Sequence edits to an antibody Fv directed at bovine NFATC1

The target was a portion of bovine nuclear factor of activated T-cells, cytoplasmic 1 (NFATC1), a calcineurin-regulated transcription factor. The site considered here was a surface of β-strands and neighbouring loops.

Target sequence: PSLPALDWQLPSHSGPYELRIEVQPKSHHRAHYETEGSRGAVKASAGGHPSVQLHGYVESEPLTLQLFIGTADDRLLRPHAFYQVHRITGKTVSTASHEAVVCSTKVLEIPLLPENNMRATIDCAGILKLRNSDIELRKGETDIGRKNTRVRLVFRVHIPQPNGRTLSLQVASNPIECSQRSA

Starting Fv sequence: VH: QVQLQESGPGLVKPSETLSLTCTVSGGSISSYYVHWVRQAPGKGLEWLGVIYYSGSTDYNTPFTSRLTISVDTSKNQFSLKLSSVTAADTAVYYCARGYRYDWSGYFDYWGQGTLVTVSS VL: EIVLTQSPDFQSVTPKEKVTITCRASQSIGSSIHWYQQKPDQSPKLLIKYASQSFSGIPSRFSGSGSGTDFTLTINSLEAEDAATYYCHQHSSLPYTFGQGTKLEIK

In silico complex, binder last:
């Protein structure tokens, strides 16, 4: 059984489980191009970094939290065509992570640990703006990436069930404006 | 039975690069994270960094500019390179195993360790 | 970074006594702490994982307890072979850190 595609619409709550963003990101984060230096990790509205928690999980096994950059202005939540998550490392980062690629979308994998009450601090994620030459446009789309500058952080968790099936949850953050003209 | 074995030169000159390998036998490395830990003579344990199967790494803060950890999955080998060494880098170097699927933080298997001396 | 402070640094003990070693974290780490034993000229050996869970094959005289910031490794009825240095190790946040070690010697 394969995991749901990143453009599938998934609930944030199912049965006893709820995936919640406990601390939301700031409404602005200046993204960087690949040729620029990193702009650092996404920050929280009240200072610090965003945090995410899975409620209702009582087992002893860790799970993996997935993070990718999604759309903010479309009717349906899907991977953003012009922005991707960027892994931040170094002395300011305390949360382990590693990158994966799912159908051309970068995804960060981040531990959700029972000993931390299934709560993760997202201090390991920045936002990379793709160059127009690196973007696959859908049929009929035009190059409007300069105007499509709002994103959401999209979090997923996949919970193994006793019957061998997997229950998948998703939650998206408040919108983040990534343009360089933010004040 | 999984075994880890460090190997490499026991003597390295100051300012040069310390280069070690950790060979895993008796199992597949795709299920494990590999950590490097060192111990200066008469001193405690110091965590250096980790490499995940994906190739992603995390390094302890003092080593971020000098340390490279890598993996060669075809040879079941992990490598550590530490550049610009000084006498302070003299230590026994260990590779140690963490379990991939539970993000395990404990190290259940350790290599035997290899002493590297940094001296002219 | 999280500093782990062990106490005592050194202890000379008599066989069959109960020995208690403490580890204090500079901030809460839940139960994300592990204990290792290192005998002279040997690699460390995992004793206790996640504060209180005995690792496979470890003698029952070794036990761990605590949560948050204060943790204890206990050796009931010490044996001569338990002469070693003991380390606590946290995996709550990067960078991962060890305590400075507690050396036990047999009188």
């Amino acid at each position: 059984p394969s995991l749901p595609a990143l453009d599938w619409q998934l609930p944030s709550h199912s049965g006893p489980y709820e995936l919640r963003i406990e601390v939301q990101p700031k409404s602005h984060h200046r993204a960087h191009y690949e040729t620029e230096g990193s702009r650092g990790a996404v920050k929280a509205s009240a200072g610090g970094h965003p945090s995410v928690q899975l409620h209702g999980y009582v087992e002893s096994e860790p799970l993996t939290l997935q993070l990718f950059i999604g759309t903010a202005d479309d009717r349906l939540l899907r991977p953003h065509a012009f922005y991707q998550v960027h892994r931040i490392t170094g002395k300011t980062v305390s949360t382990a992570s590693h990158e994966a690629v799912v159908c051309s979308t970068k995804v960060l994998e981040i531990p959700l640990l029972p000993e931390n009450n299934m709560r993760a601090t997202i201090d390991c994620a920045g936002i990379l703006k793709l160059r127009n030459s690196d973007i696959e446009l859908r049929k009929g789309e035009t190059d409007i990436g300069r105007k499509n500058t709002r994103v959401r952080l999209v979090f997923r968790v996949h919970i193994p069930q006793p019957n061998g099936r997997t229950l998948s949850l998703q939650v998206a953050s408040n919108p983040i404006e990534c343009s360089q003209r933010s004040a | 039975q999984v075994q880890l074995q460090e190997s490499g030169p026991g003597l390295v000159k100051p300012s040069e690069t310390l280069s070690l390998t950790c060979t895993v036998s008796g199992g597949s490395i795709s299920s494990y994270y590999v950590h490097w830990v060192r111990q200066a003579p008469g001193k405690g344990l110091e965590w250096l960094g980790v490499i995940y199967y994906s190739g992603s790494t995390d390094y302890n803060t003092p080593f971020t500019s000098r340390l490279t950890i890598s993996v060669d999955t075809s040879k079941n080998q992990f490598s550590l390179k530490l550049s610009s060494v000084t006498a302070a880098d003299t230590a026994v170097y260990y590779c140690a195993r963490g379990y991939r699927y539970d993000w395990s933080g404990y190290f259940d298997y350790w290599g035997q360790g290899t002493l590297v001396t940094v001296s002219s | 970074e999280i500093v782990l402070t062990q106490s005592p640094d050194f202890q000379s003990v008599t066989p069959k006594e109960k020995v208690t070693i403490t580890c204090r974290a500079s901030q809460s780490i839940g139960s994300s702490i592990h204990w290792y034993q290192q005998k002279p000229d040997q690699s460390p050996k995992l004793l206790i994982k996640y504060a209180s869970q005995s690792f496979s094959g470890i003698p029952s005289r070794f036990s761990g307890s605590g949560s948050g910031t204060d943790f204890t490794l206990t050796i009931n009825s010490l044996e001569a072979e338990d002469a070693a240095t003991y380390y606590c190790h946290q995996h709550s946040s990067l960078p991962y850190t060890f305590g400075q070690g507690t050396k036990l010697e047999i009188k």

Binder residues carry the prefix H: or L: for the heavy or light chain, and unprefixed residues belong to the target. Numbering is sequential along each chain and follows no antibody scheme. No experiments were involved; all structures and binding effects were predicted by computation. Each mutant was made from and compared with the best design so far, termed the template.

For the binder carrying H:G98V/L:H91S, predicted association with the target was on par with the template, and equally poor. Neither the starting Fv nor this mutant, with a branched valine in CDR-H3 and a smaller side chain in CDR-L3, could be placed reliably on the target.

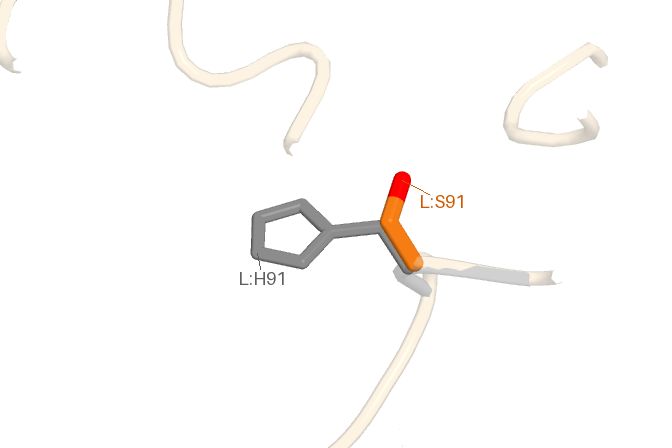
L:H91S is shown with the template overlaid on the mutant pose and no target residue near enough to draw; close-ups use gray for old side chains, orange for new ones and blue for target residues. Only one of the repeated predictions is pictured each time, with dashes for its possible hydrogen bonds; a bond that most other predictions lack is treated as absent in the text.

The predicted affinity of the H:D102S/L:H91S mutant, set against the template, came out even. Removing a negative charge from CDR-H3 alongside the same light-chain edit still gave no defined binding mode.

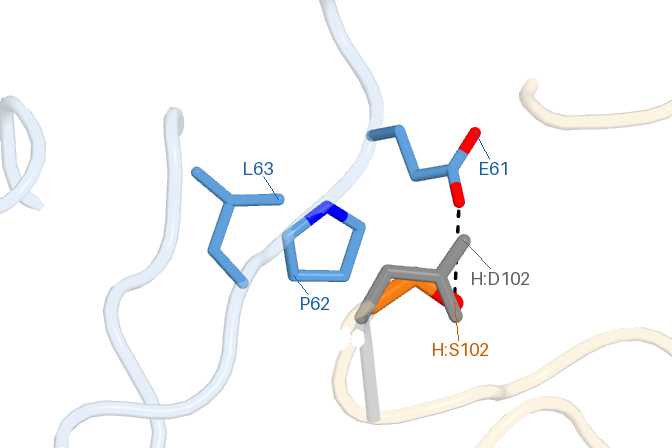
H:D102S is shown near Glu61, Pro62 and Leu63, with the template overlaid on the mutant pose.

H:D58Q/L:S93L was evaluated for its effect on binding, and the computed call was neutral. An amide replaced an acid in CDR-H2 and a hydrophobic side chain entered CDR-L3, but the complex remained too uncertain for contacts to be assigned.

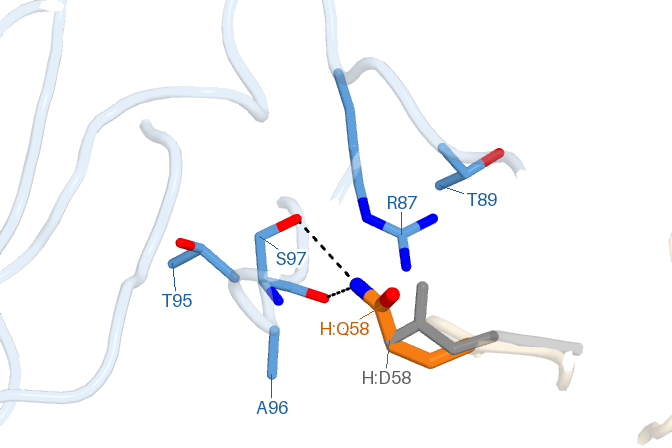
H:D58Q is shown with Arg87, Thr89, Thr95, Ala96 and Ser97.

For H:S31R/L:H91S, the predicted effect on binding was neutral. With a long, positively charged side chain added to CDR-H1, the Fv still had no settled position.

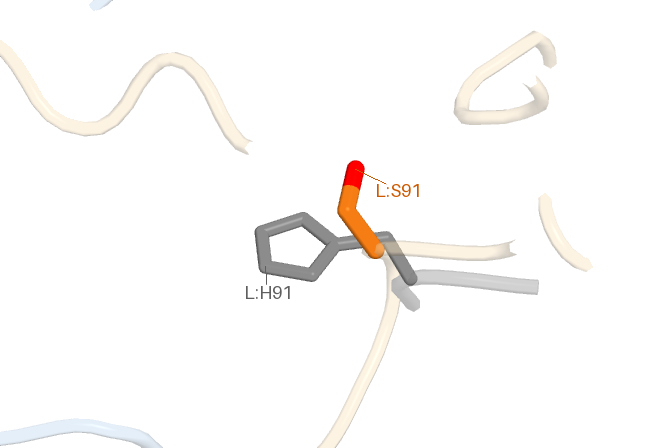
L:H91S is shown in the H:S31R/L:H91S mutant, with no target residue near enough to draw.

H:Y99P/L:H91S was expected to leave the interaction with the target as poor as before. Proline restricts the backbone, but its introduction into CDR-H3 brought no reliable docking. The starting Fv remained the template.

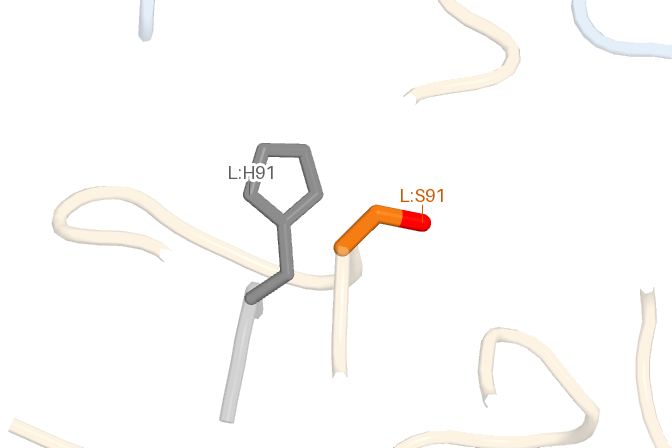
L:H91S is shown in the H:Y99P/L:H91S mutant, with no target residue within drawing range.

With H:S56D/L:H91S, affinity for the target was predicted to increase. A defined complex emerged in which H:Asp56, in CDR-H2, lay against Arg87 and His98 and hydrogen-bonded to the backbone of Glu99. An acid plausibly suited the positive charge of Arg87. L:Ser91 made no persistent contact and had appeared in four unimproved mutants, suggesting that the aspartate mattered more, although it was never tested alone. Both edits were carried forward.

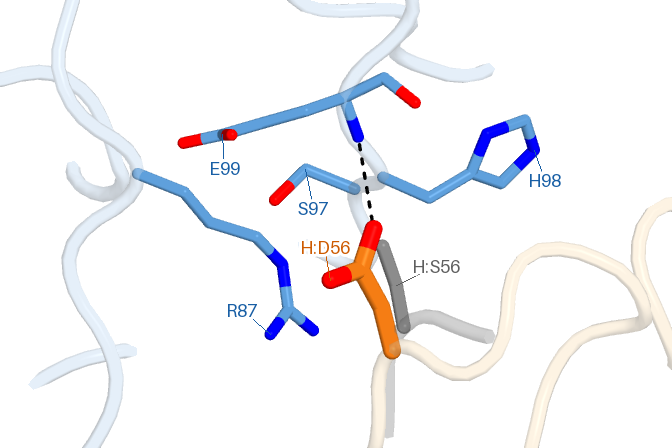
H:S56D is shown with Arg87, Ser97, His98 and Glu99.

For the binder carrying H:D56S/L:S91Y, modelled association was strongly disfavored relative to the template. The aspartate that had engaged Arg87, His98 and Glu99 was gone, and so was the defined binding mode. Its removal was a plausible cause, but this mutant could not exclude an effect of the bulky tyrosine in CDR-L3. The template was retained.

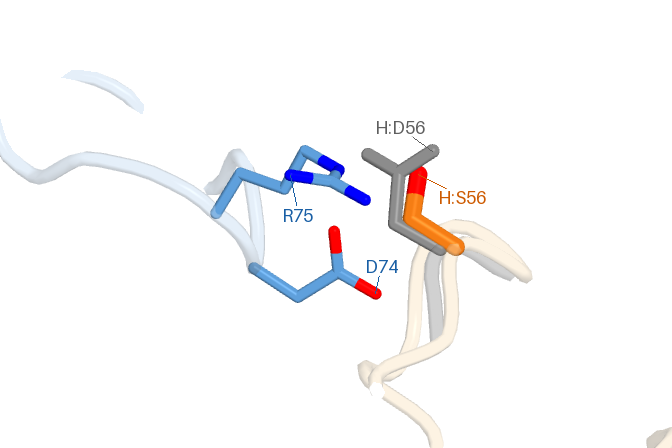
H:D56S is shown near Asp74 and Arg75, with the template overlaid on the mutant pose.

The computed affinity of the H:G105A/L:S91Y/L:S92Y mutant came out ahead of the template. Where L:Ser91 had lacked a stable partner, L:Tyr91 rested against Leu113 and Glu115 and hydrogen-bonded to the latter. L:Tyr92 packed against Asn116, which the serine had only grazed. The tyrosines probably bridged a gap to this target loop that serines were too short to span. In CDR-H3, neither H:Gly105 nor H:Ala105 consistently touched the target, although H:Trp103 gained contact with Ser97.

All three edits entered the template, their separate contributions unresolved. The accommodation of L:Tyr91 here also pointed to loss of H:Asp56 as the preceding mutant's main liability.

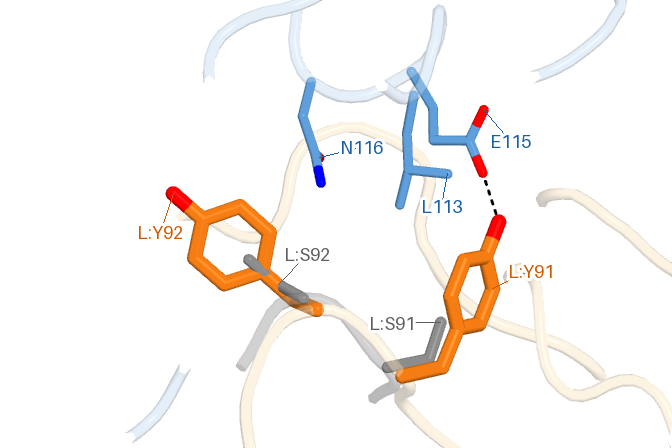
L:S91Y/L:S92Y is shown with Leu113, Glu115 and Asn116.

H:S54Y/L:Y91V was evaluated for its effect on binding, and the prediction was strongly unfavorable. The Fv could no longer be positioned with confidence. Valine lacked the reach and hydroxyl with which L:Tyr91 had met Leu113 and Glu115, while a tyrosine replacing H:Ser54 may have crowded the CDR-H2 contact with His98. Either edit could have been responsible, and neither was kept.

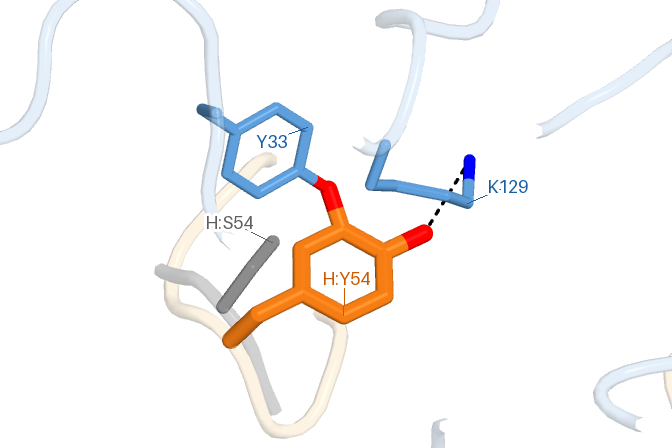
H:S54Y is shown near Tyr33 and Lys129, with the template overlaid on the mutant pose.

For H:S104R/L:S32N/L:Q53K, the predicted effect on binding was strongly favorable. H:Ser104 in CDR-H3 had only brushed Glu115, whereas H:Arg104 formed a salt bridge with it, lay against Pro62 and hydrogen-bonded to the backbone of Ser60. Glu115 was thus held by both chains. In CDR-L1, L:Asn32 preserved the serine's hydrogen bond to Asn116, and in CDR-L2 neither L:Gln53 nor L:Lys53 made a lasting contact. The contact between H:Ser54 and His98 was lost. The length and charge of the arginine offered the likeliest explanation for the gain, though no mutant isolated it. All three edits were carried forward.

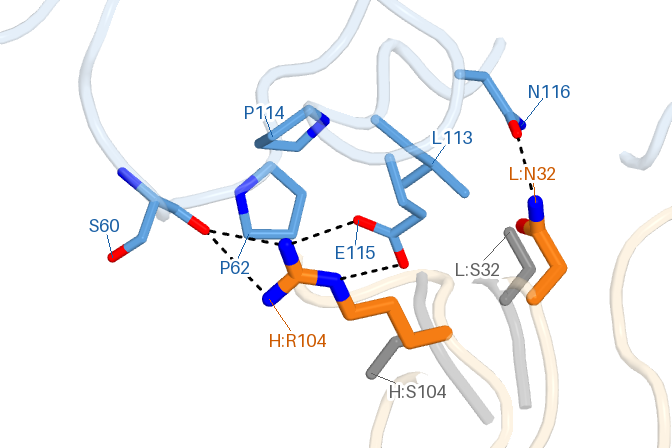
H:S104R/L:S32N is shown with Ser60, Pro62, Leu113, Pro114, Glu115 and Asn116.

L:L94Q was expected to weaken the interaction with the target greatly. L:Leu94 in CDR-L3 had packed against Ser94 and Ala96 and shared a main-chain hydrogen bond with Ser94; with glutamine, no reliable complex remained. Because glutamine can make the same backbone bond, the nonpolar leucine side chain was probably what held this segment in place. The edit was discarded.

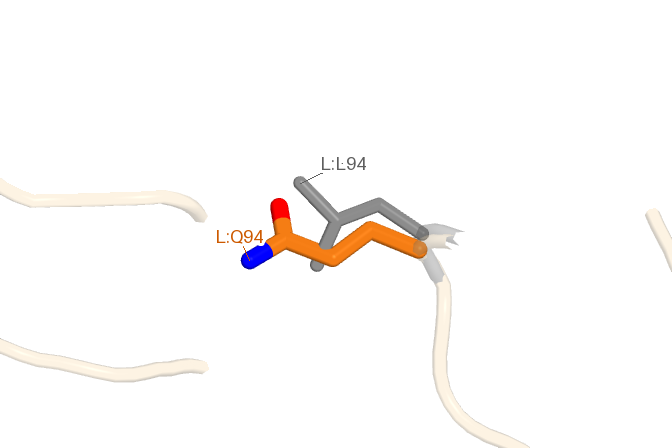
L:L94Q is shown with the template overlaid on the mutant pose and no target residue near enough to draw.

With L:S93Q, affinity was predicted to stay about the same. Glutamine met Ser94 much as serine had, suggesting room for either polar side chain at this CDR-L3 position. Elsewhere, H:Ser54 regained His98, H:Thr61 reached Lys91 and H:Arg104 reached Leu113, while H:Trp103 lost Ser97. These shifts gave no clear advantage, and the template was unchanged.

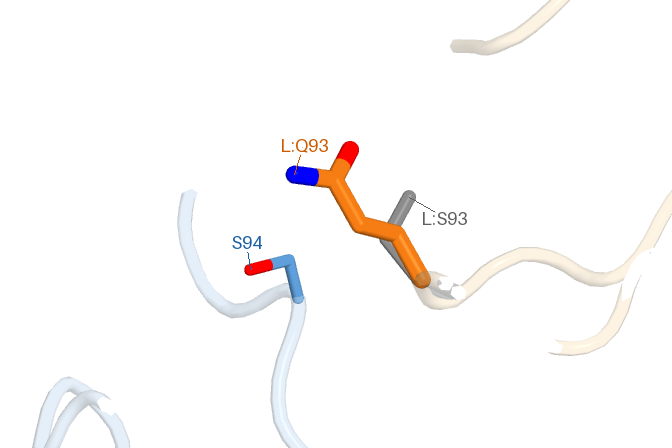
L:S93Q is shown with Ser94 of the target.

For the binder carrying H:Y99G/H:Y101S/L:Y96W, computed association was roughly on par with the template. In CDR-H3, neither H:Tyr99 nor its glycine replacement engaged the target steadily, and H:Ser101 gave up only the tyrosine's marginal contacts with Pro62 and Thr64. In CDR-L3, L:Trp96 skimmed Ala96 as the tyrosine had. H:Ser54 again met His98. The edited positions contributed little direct contact, consistent with the outcome, and the edits were not adopted.

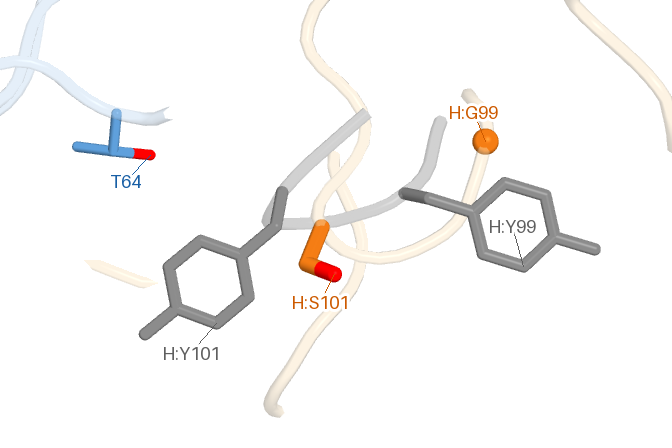
H:Y99G/H:Y101S is shown with Thr64.

The predicted affinity of the H:Y101S/L:Y96W mutant, set against the template, came out far behind. No dependable binding mode remained, which the slight former contacts of H:Tyr101 and L:Tyr96 did not explain. This mutant differed from the preceding one only in retaining H:Tyr99, so glycine there may have let CDR-H3 adjust to the other two edits. The template was kept.

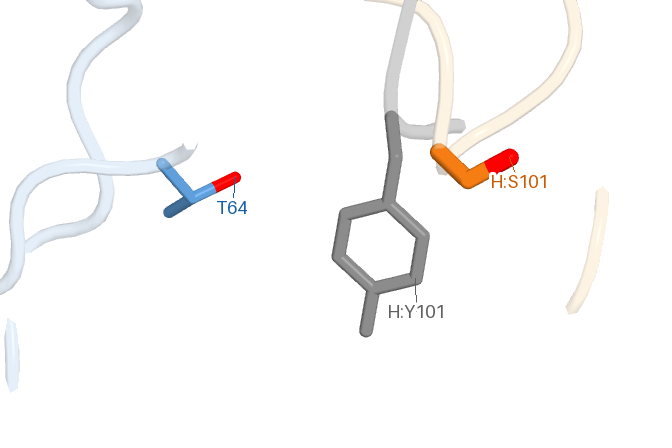
H:Y101S is shown with Thr64.

The best design overall was therefore the template carrying H:S56D/H:S104R/H:G105A/L:S32N/L:Q53K/L:H91Y/L:S92Y. It had a confidently modelled interface and was predicted to bind far better than the starting Fv.

Final Fv sequence: VH: QVQLQESGPGLVKPSETLSLTCTVSGGSISSYYVHWVRQAPGKGLEWLGVIYYSGDTDYNTPFTSRLTISVDTSKNQFSLKLSSVTAADTAVYYCARGYRYDWRAYFDYWGQGTLVTVSS VL: EIVLTQSPDFQSVTPKEKVTITCRASQSIGSNIHWYQQKPDQSPKLLIKYASKSFSGIPSRFSGSGSGTDFTLTINSLEAEDAATYYCHQYYSLPYTFGQGTKLEIK

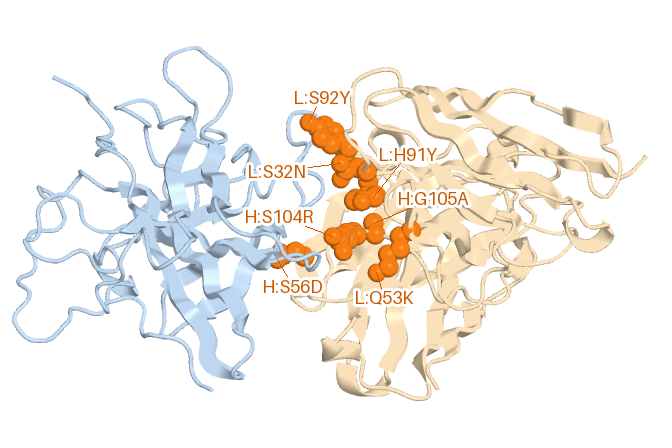
The final complex is shown with the target in pale blue, the binder in pale orange and side chains that differ from the start as orange spheres.

Taken together, the predictions favored a binder that engaged three adjoining patches. Near Arg87, they favored acids in CDR-H2: H:Asp56, despite the nearby like charge of Glu99, and the salt-bridging H:Asp58, supported by a backbone hydrogen bond from H:Thr57. Across Ser94 to His98 and Glu109 to Pro111, the favored design presented aromatic and nonpolar side chains. H:Tyr52 and H:Tyr53 met His98, with the latter hydrogen-bonding to Glu109; H:Trp103 spanned both segments and hydrogen-bonded to Thr64; and L:Leu94 covered Ser94 and Ala96. Of these four, only the leucine was tested. At the loop from Leu113 to Asn116, the predictions favored a long cation, H:Arg104, together with L:Tyr91, L:Tyr92 and a hydrogen-bonding residue at L:32.

The predictions argued against polar glutamine at L:94 and, on evidence from paired edits, against serine at H:56, tyrosine at H:54 with valine at L:91, and H:Y101S/L:Y96W while H:Tyr99 remained. Sparse contact with the target did not guarantee that a position could be changed freely.